Researcher: A tryptophan stands out among the strands and loops of this site on an excisionase from Comamonadaceae.

The target is: MKHHDPAAKHAAAPEVRITIEPEWVLASKYEELTGTTPNAVHQRRKEGVWLDGTHCAVIARRLYVNVKEADKWIRSQVSQRQRAY

The starting minibinder, 92 residues long, is: SSPEEIVIEKLKELIPIVDDEDAETMEELLEKLEKMSKKGLSSYSDVRQYSAYFGIALMVIRDIEEELKAAGGGGAKAAKKKKKLKKKKKKN

This is the structural model for those sequences.
């Protein structure tokens, strides 16, 4: 029930967001960058399409997303649909 | 010292001076890194999870150190005041 702790605090300065290219960000920051909600991330993790250690991780009840791996997965989903495997 | 041991030492150094939420994050990262480093990694899943914890630890350490630097030394002092008031959790 406490999945939605207010860990989704607003990021500090917008310029910090622009100049930082971290591999890992809080899911709330990922939503700010991409529009993908933390609930969507939780669901992908729960369904096993996003793997702990690769696309996401939970540390001390905080959900983190690897931005580069998430982007790679999204691109692969577009390609997979076109191949129809 | 290995890069992993350096990160572990940094986590130990920062945990007592950050707020409770960051300390909880750093403590869990520390636990996972130490456990996996000592027991070894025997599967691709273990290696990937370890790499993720290492990468998250680097990001968290960087974020905290930037916050301390941006506060001009006053931020760490303010964080300590908050922790002192919230010591119900412990600090040992």
């Amino acid at each position: 029930m406490k999945h939605h702790d207010p860990a989704a605090k607003h990021a500090a300065a917008p310029e910090v967001r622009i100049t930082i290219e971290p591999e890992w960000v809080l899911a709330s920051k990922y939503e700010e960058l991409t529009g993908t909600t933390p609930n969507a991330v939780h669901q992908r993790r729960k369904e096993g399409v996003w793997l702990d250690g690769t696309h996401c991780a939970v540390i001390a009840r905080r959900l983190y997303v690897n931005v580069k791996e998430a982007d790679k997965w999204i691109r692969s989903q577009v390609s997979q649909r076109q191949r129809a495997y | 010292s290995s890069p992993e041991e350096i990160v572990i030492e940094k986590l130990k150094e920062l945990i007592p001076i950050v707020d409770d939420e960051d300390a909880e994050t750093m403590e869990e990262l520390l636990e996972k890194l130490e456990k996996m480093s000592k027991k070894g990694l025997s599967s691709y899943s273990d290696v990937r999870q370890y790499s993720a914890y290492f990468g998250i630890a680097l990001m968290v350490i960087r974020d905290i150190e930037e916050e301390l630097k941006a506060a001009g030394g006053g931020g760490a002092k303010a964080a300590k005041k908050k922790k002192k008031l919230k010591k119900k959790k412990k600090k040992n």

How do they meet?

Modeller: The binder's second helix offers Glu21 and Asp22 to target Arg62, and Glu28 and Leu29 to target Ile59. Its third helix covers target Trp24 and Tyr64. All structures and effects here are computed predictions of the interface, not measurements.

Researcher: What happens with aspartate in place of Thr25, alanine in place of Met59 and glutamine in place of Arg62, all on the binder?

Modeller: Predicted binding is weaker. Thr25 grazed the target and Met59 lay against target Trp24 and Tyr64, but the mutant has no reliable pose to compare.

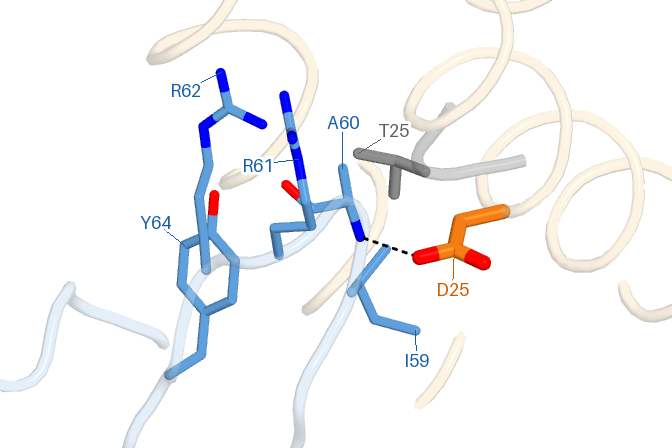
Aspartate in place of binder Thr25, with the old side chain gray, the new one orange, and target residues including Ile59, Arg62 and Tyr64 blue. These views use one predicted model apiece and draw its polar contacts as dashes; some don't hold up in repeat predictions, and the text doesn't count them.

Researcher: And aspartate in place of Thr25, threonine in place of Ser37 and glutamine in place of Arg62?

Modeller: Modelled binding is far weaker, and the placement uncertain. Only Thr25 touched the target, which casts suspicion on the aspartate without isolating it.

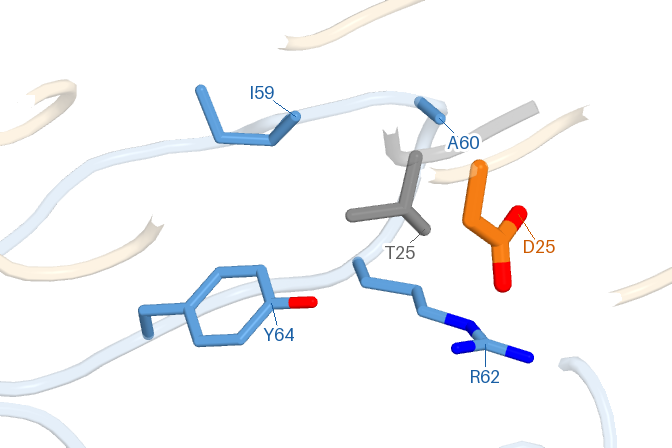
Aspartate in place of Thr25, near target Ile59 and Arg62.

Researcher: What about methionine in place of Ile8, tyrosine in place of Glu28 and arginine in place of Lys39?

Modeller: That weakens predicted binding. Glu28 hydrogen-bonded to the backbone of target Ala60, which a bulky ring may not manage, though no dependable structure shows this.

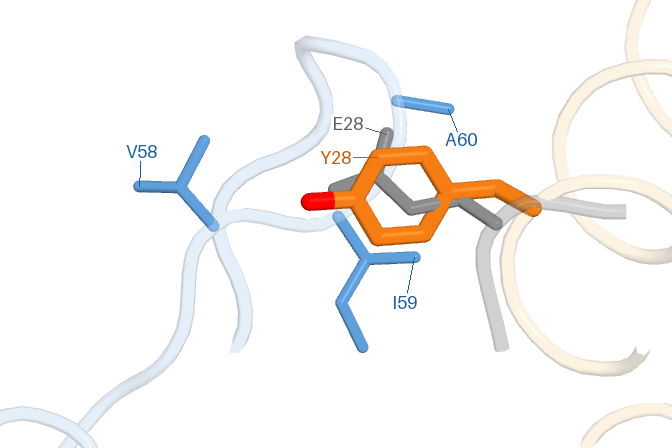
Tyrosine in place of Glu28, beside target Ile59 and Ala60.

Researcher: Valine in place of Leu29, valine in place of Ala52 and tyrosine in place of Met59?

Modeller: Binding is predicted to be weaker, with no settled pose. Leu29 met target Ile59 and the other two met target Trp24, so any of these changes in shape could disturb the packing.

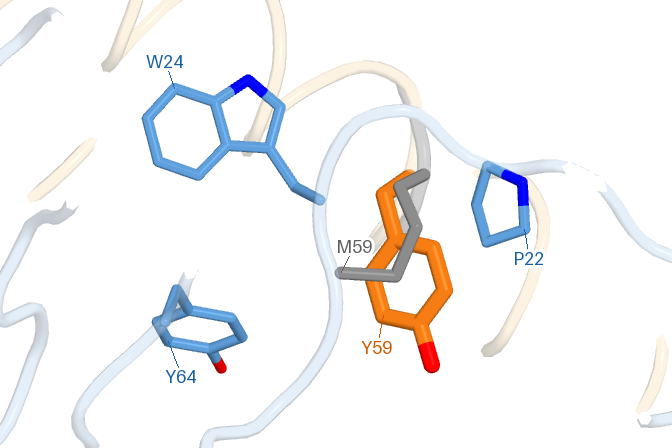
Tyrosine in place of Met59, near target Trp24 and Tyr64.

Researcher: How about glutamate in place of Asp20 and glutamate in place of Tyr44?

Modeller: Predicted binding is stronger, and this becomes the baseline. These positions, on the second and third helices, make no lasting target contact before or after, and binder Met59 loses its packing against target Trp24. The contacts don't explain the gain.

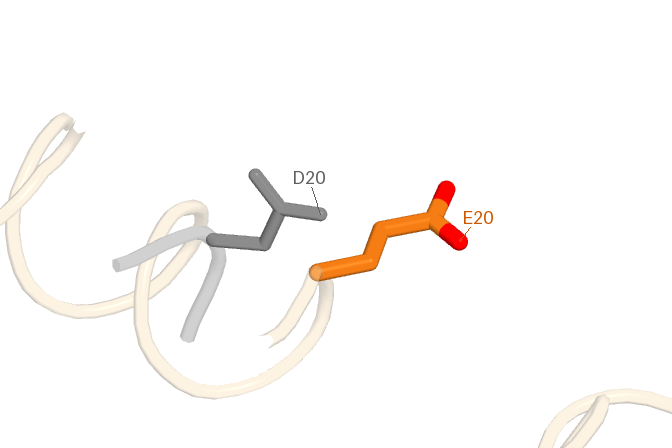
Glutamate in place of Asp20, with no target residue close enough to show.

Researcher: From there, valine in place of Thr25, phenylalanine in place of Glu28 and tyrosine in place of Met59?

Modeller: Computed binding weakens. Valine and phenylalanine rest on target Ile59, and tyrosine reaches target Trp24. However, the baseline's hydrogen bonds from Thr25 to target Arg62 and from Glu28 to target Ala60 disappear, and the added packing apparently doesn't compensate.

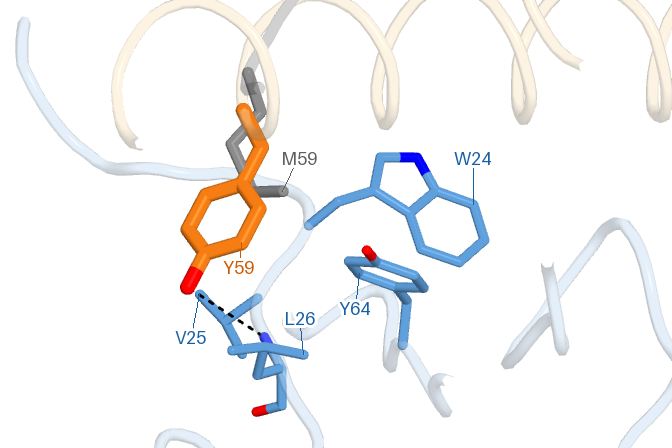
Tyrosine in place of Met59, with target Trp24, Val25 and Tyr64.

Researcher: Aspartate in place of Thr25, with aspartate in place of Glu65?

Modeller: The prediction is much weaker binding, without a trustworthy pose. Glu65, on the third helix, had no stable target contact, so disturbing Thr25's hydrogen bond seems the likelier cause.

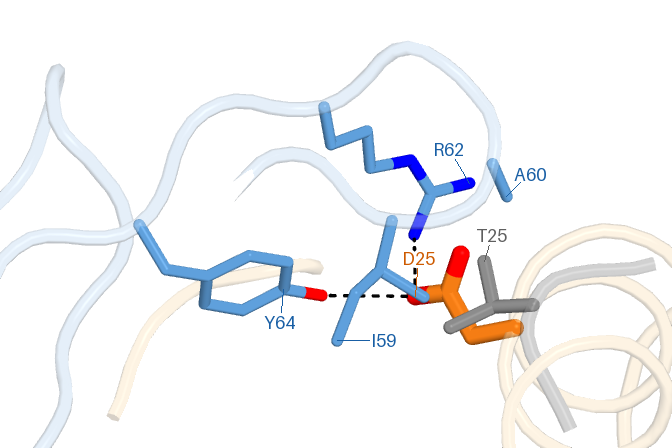
Aspartate in place of Thr25, beside target Arg62 and Tyr64.

Researcher: What of methionine in place of Gln49, alanine in place of Met59 and glutamine in place of Arg62, along the third helix?

Modeller: Predicted binding is far stronger, and all three enter the baseline. Gln49 only brushed target Gly53, whereas Met49 packs against target Asp52. Ala59 gives up packing on target Tyr64, and Gln62 grazes target Ile20. Methionine's flexible reach onto the loop may help, but no substitution is isolated.

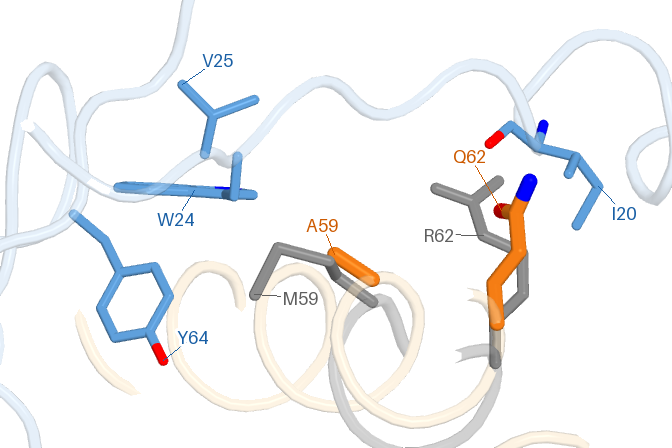
Alanine in place of Met59 and glutamine in place of binder Arg62, near target Ile20, Trp24 and Tyr64.

Researcher: Now aspartate in place of Thr25, leucine in place of Ala76 and alanine in place of Lys90?

Modeller: Expected binding is far weaker, and the binder can't be placed reliably. Ala76, on the fourth helix, and Lys90, in a loop, had no regular target contact, again suggesting position 25.

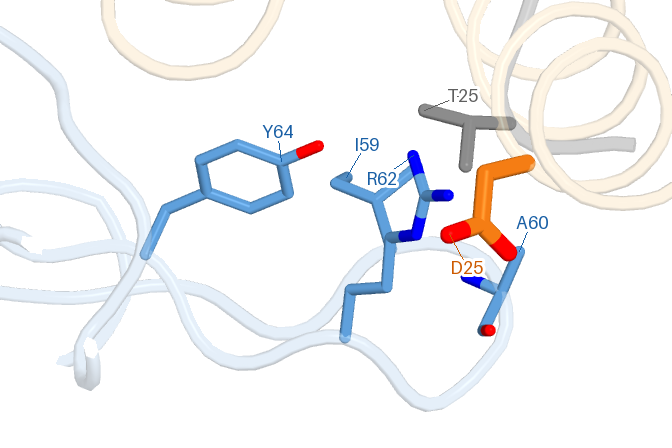
Aspartate in place of Thr25, with target Ala60 and Arg62.

Researcher: And aspartate in place of Thr25 plus aspartate in place of Glu65, on this baseline?

Modeller: Again predicted binding is much weaker. With the pose unresolved, nothing shows whether aspartate replaces threonine's hydrogen bond to target Arg62.

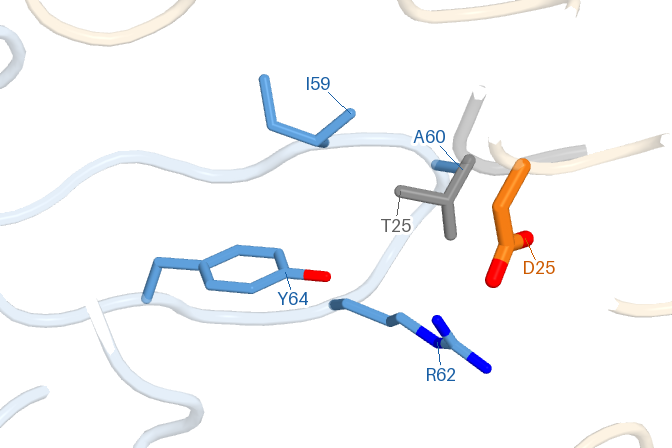
Aspartate in place of Thr25, near target Ile59, Arg62 and Tyr64.

Researcher: Arginine in place of Pro3, asparagine in place of Arg48 and glutamate in place of Ala52?

Modeller: Far weaker binding is predicted, with no clear placement. Arg48 and Ala52 lay against target Gly53, and Ala52 also against target Trp24. A longer, charged side chain probably fits poorly in alanine's spot.

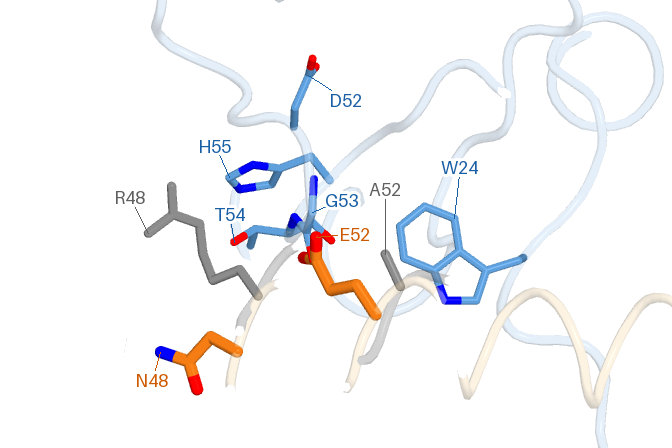
Glutamate in place of Ala52 and asparagine in place of Arg48, by target Trp24 and Gly53.

Researcher: What about alanine in place of Leu29, threonine in place of Val60 and lysine in place of Gln62?

Modeller: Modelled binding is weaker, and the binder shifts. Alanine scarcely reaches target Ile59, where leucine packed, while the other two positions remain marginal. Lost hydrophobic contact is a plausible cause.

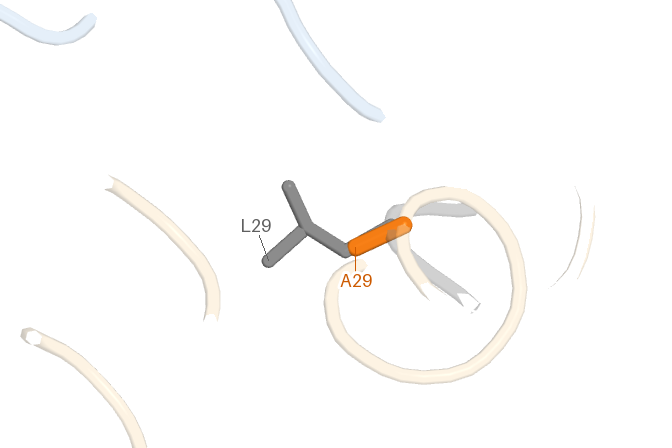
Alanine in place of Leu29, with no target residue near enough to draw.

Researcher: Tryptophan in place of Asp22, asparagine in place of Glu28 and arginine in place of Met49?

Modeller: This mutant's predicted binding is far weaker. Its pose is uncertain, but tryptophan cannot keep Asp22's salt bridge to target Arg62, and contacts with target Ala60 and Asp52 are also at risk.

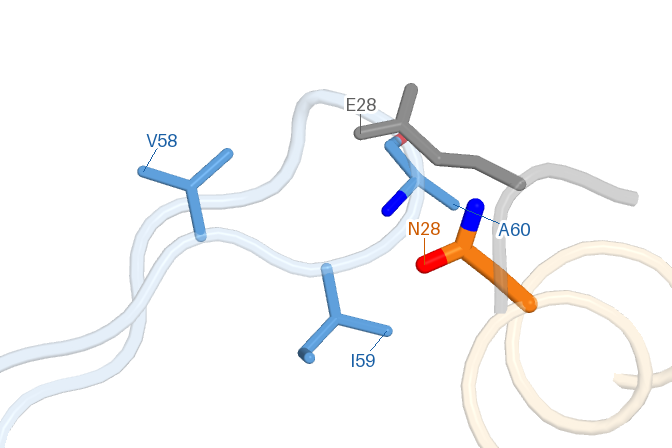
Asparagine in place of Glu28, beside target Ile59 and Ala60.

Researcher: Aspartate in place of Thr25, valine in place of Glu28 and leucine in place of Val60?

Modeller: Predicted binding is stronger, making this the baseline. Asp25 forms a salt bridge with target Arg62, hydrogen-bonds to target Tyr64 and packs against target Ile59. Val28 loses glutamate's hydrogen bond but keeps its packing, Leu60 still only skims target Tyr64, and binder Ala59 settles against target Trp24.

Every earlier Asp25 mutant kept Glu28, one helical turn away, so removing that neighbouring negative charge may let aspartate fit. Leu60 could also contribute.

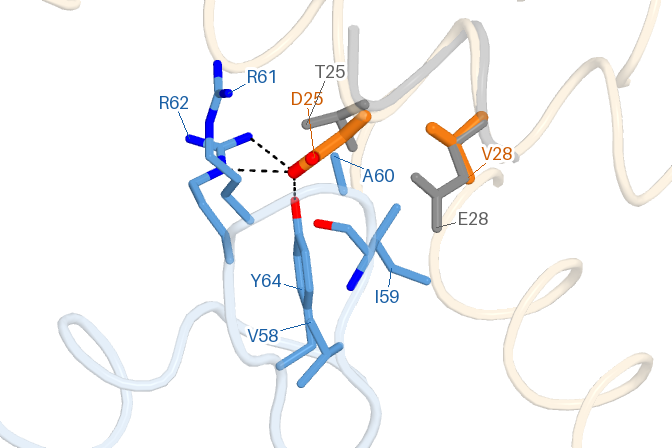
Aspartate in place of Thr25 and valine in place of Glu28, with target Ile59, Arg62 and Tyr64.

Researcher: Then tyrosine in place of Val28 and leucine in place of Arg48?

Modeller: Computed binding is much weaker, and no convincing pose emerges. Tyrosine may crowd target Ile59 and Ala60, where valine fitted, or leucine may lose arginine's contact with target Gly53.

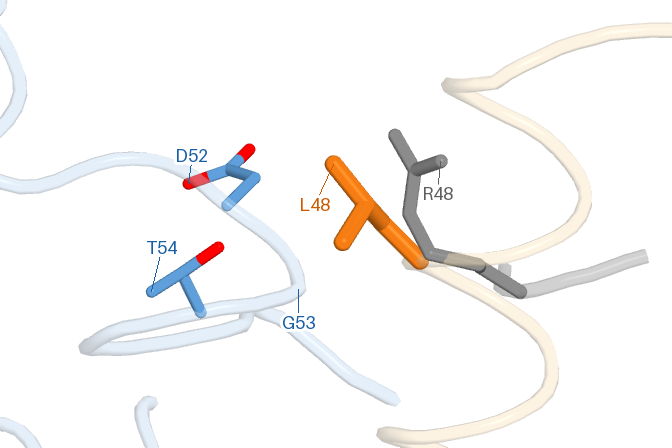
Leucine in place of Arg48, near target Asp52, Gly53 and Thr54.

Researcher: Glutamate in place of Asp22, glutamate in place of Arg48 and glycine in place of Ala52?

Modeller: They make predicted binding far weaker. Glu48 leaves target Gly53, and Gly52 hardly meets target Trp24. Glu22 still pairs with target Arg62, but the binder moves: its Glu21 and Asp25 lose their bridges there, and Asp25 its bond to target Tyr64. New salt bridges to target Arg61 seem a poor exchange.

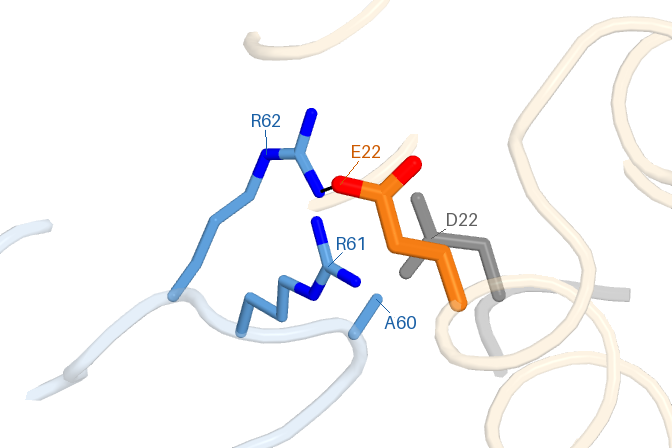
Glutamate in place of Asp22, by target Ala60, Arg61 and Arg62.

Researcher: How about threonine in place of Val28, aspartate in place of Leu29 and arginine in place of Met49?

Modeller: Much weaker binding is expected, with no reliable structure. Val28 and Leu29 covered target Ile59, and burying polar or charged groups against that hydrocarbon is probably costly.

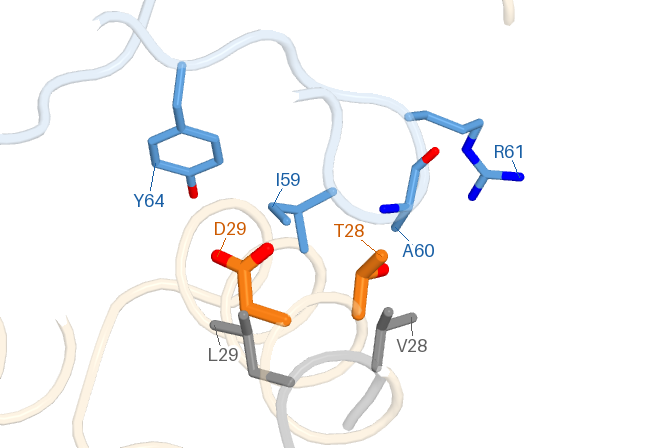
Aspartate in place of Leu29 and threonine in place of Val28, near target Ile59 and Ala60.

Researcher: Phenylalanine in place of Asp25 and methionine in place of Leu29?

Modeller: Predicted binding becomes far weaker. Met29 keeps contact with target Ile59, which binder Lys32 gains and Val28 loses. Phenylalanine packs broadly but cannot make aspartate's salt bridge or hydrogen bond, likely the greater loss.

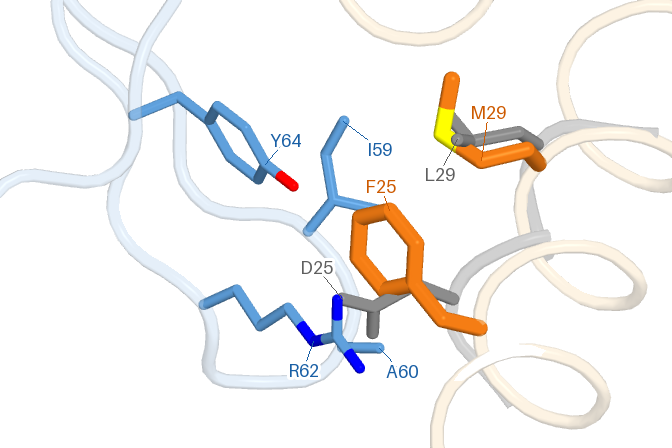
Phenylalanine in place of Asp25 and methionine in place of Leu29, with target Ile59, Arg62 and Tyr64.

Researcher: Valine in place of Asp22, leucine in place of Asp25 and arginine in place of Met49?

Modeller: Modelled binding is far weaker, and the pose changes. Both aspartates' bridges to target Arg62 vanish, Arg49 merely brushes target Asp52, and Ala59 stops packing against target Trp24. Leucine lies against target Arg62, but that seemingly cannot replace charge pairing.

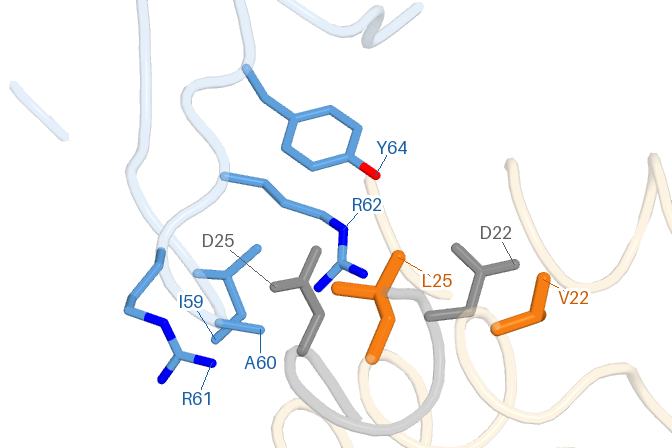
Leucine in place of Asp25 and valine in place of Asp22, near target Ile59 and Arg62.

Researcher: Which design comes out best overall?

Modeller: The one carrying Glu20, Asp25, Val28, Glu44, Met49, Ala59, Leu60 and Gln62. Its predicted binding is far stronger than the starting design's, and its interface is modelled with confidence.

Its sequence is: SSPEEIVIEKLKELIPIVDEEDAEDMEVLLEKLEKMSKKGLSSESDVRMYSAYFGIALALIQDIEEELKAAGGGGAKAAKKKKKLKKKKKKN

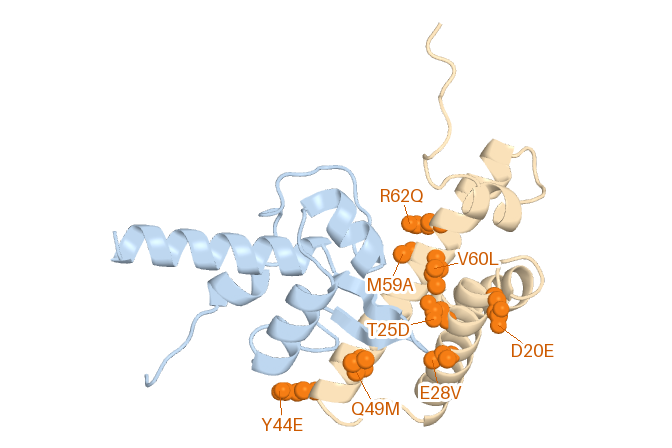
The whole final complex, with the target pale blue, the binder pale orange and side chains that differ from the start as orange spheres.

Researcher: So what does this target want from a binder?

Modeller: The predictions favor acidic side chains at binder positions 21, 22 and 25 around target Arg62, with binder Glu24 pairing with target Arg61. Asp25 also bonds to target Tyr64, but is favored only alongside Val28 and Leu60.

They also favor hydrophobic cover for target Ile59, from binder Val28, Leu29, Tyr53 and Ile56. Target Trp24 takes Ile56 flanked by small residues, Ala52 and Ala59, while the long side chains of binder Arg48 and Met49 lie along the target loop at Gly53 and Asp52.

Since the substitutions come in groups, the cautions are inferences: avoid hydrophobic replacements for the acids, aromatic rings at 28, smaller or charged residues at 29, glutamate or glycine at 52, shorter side chains at 48 and arginine at 49.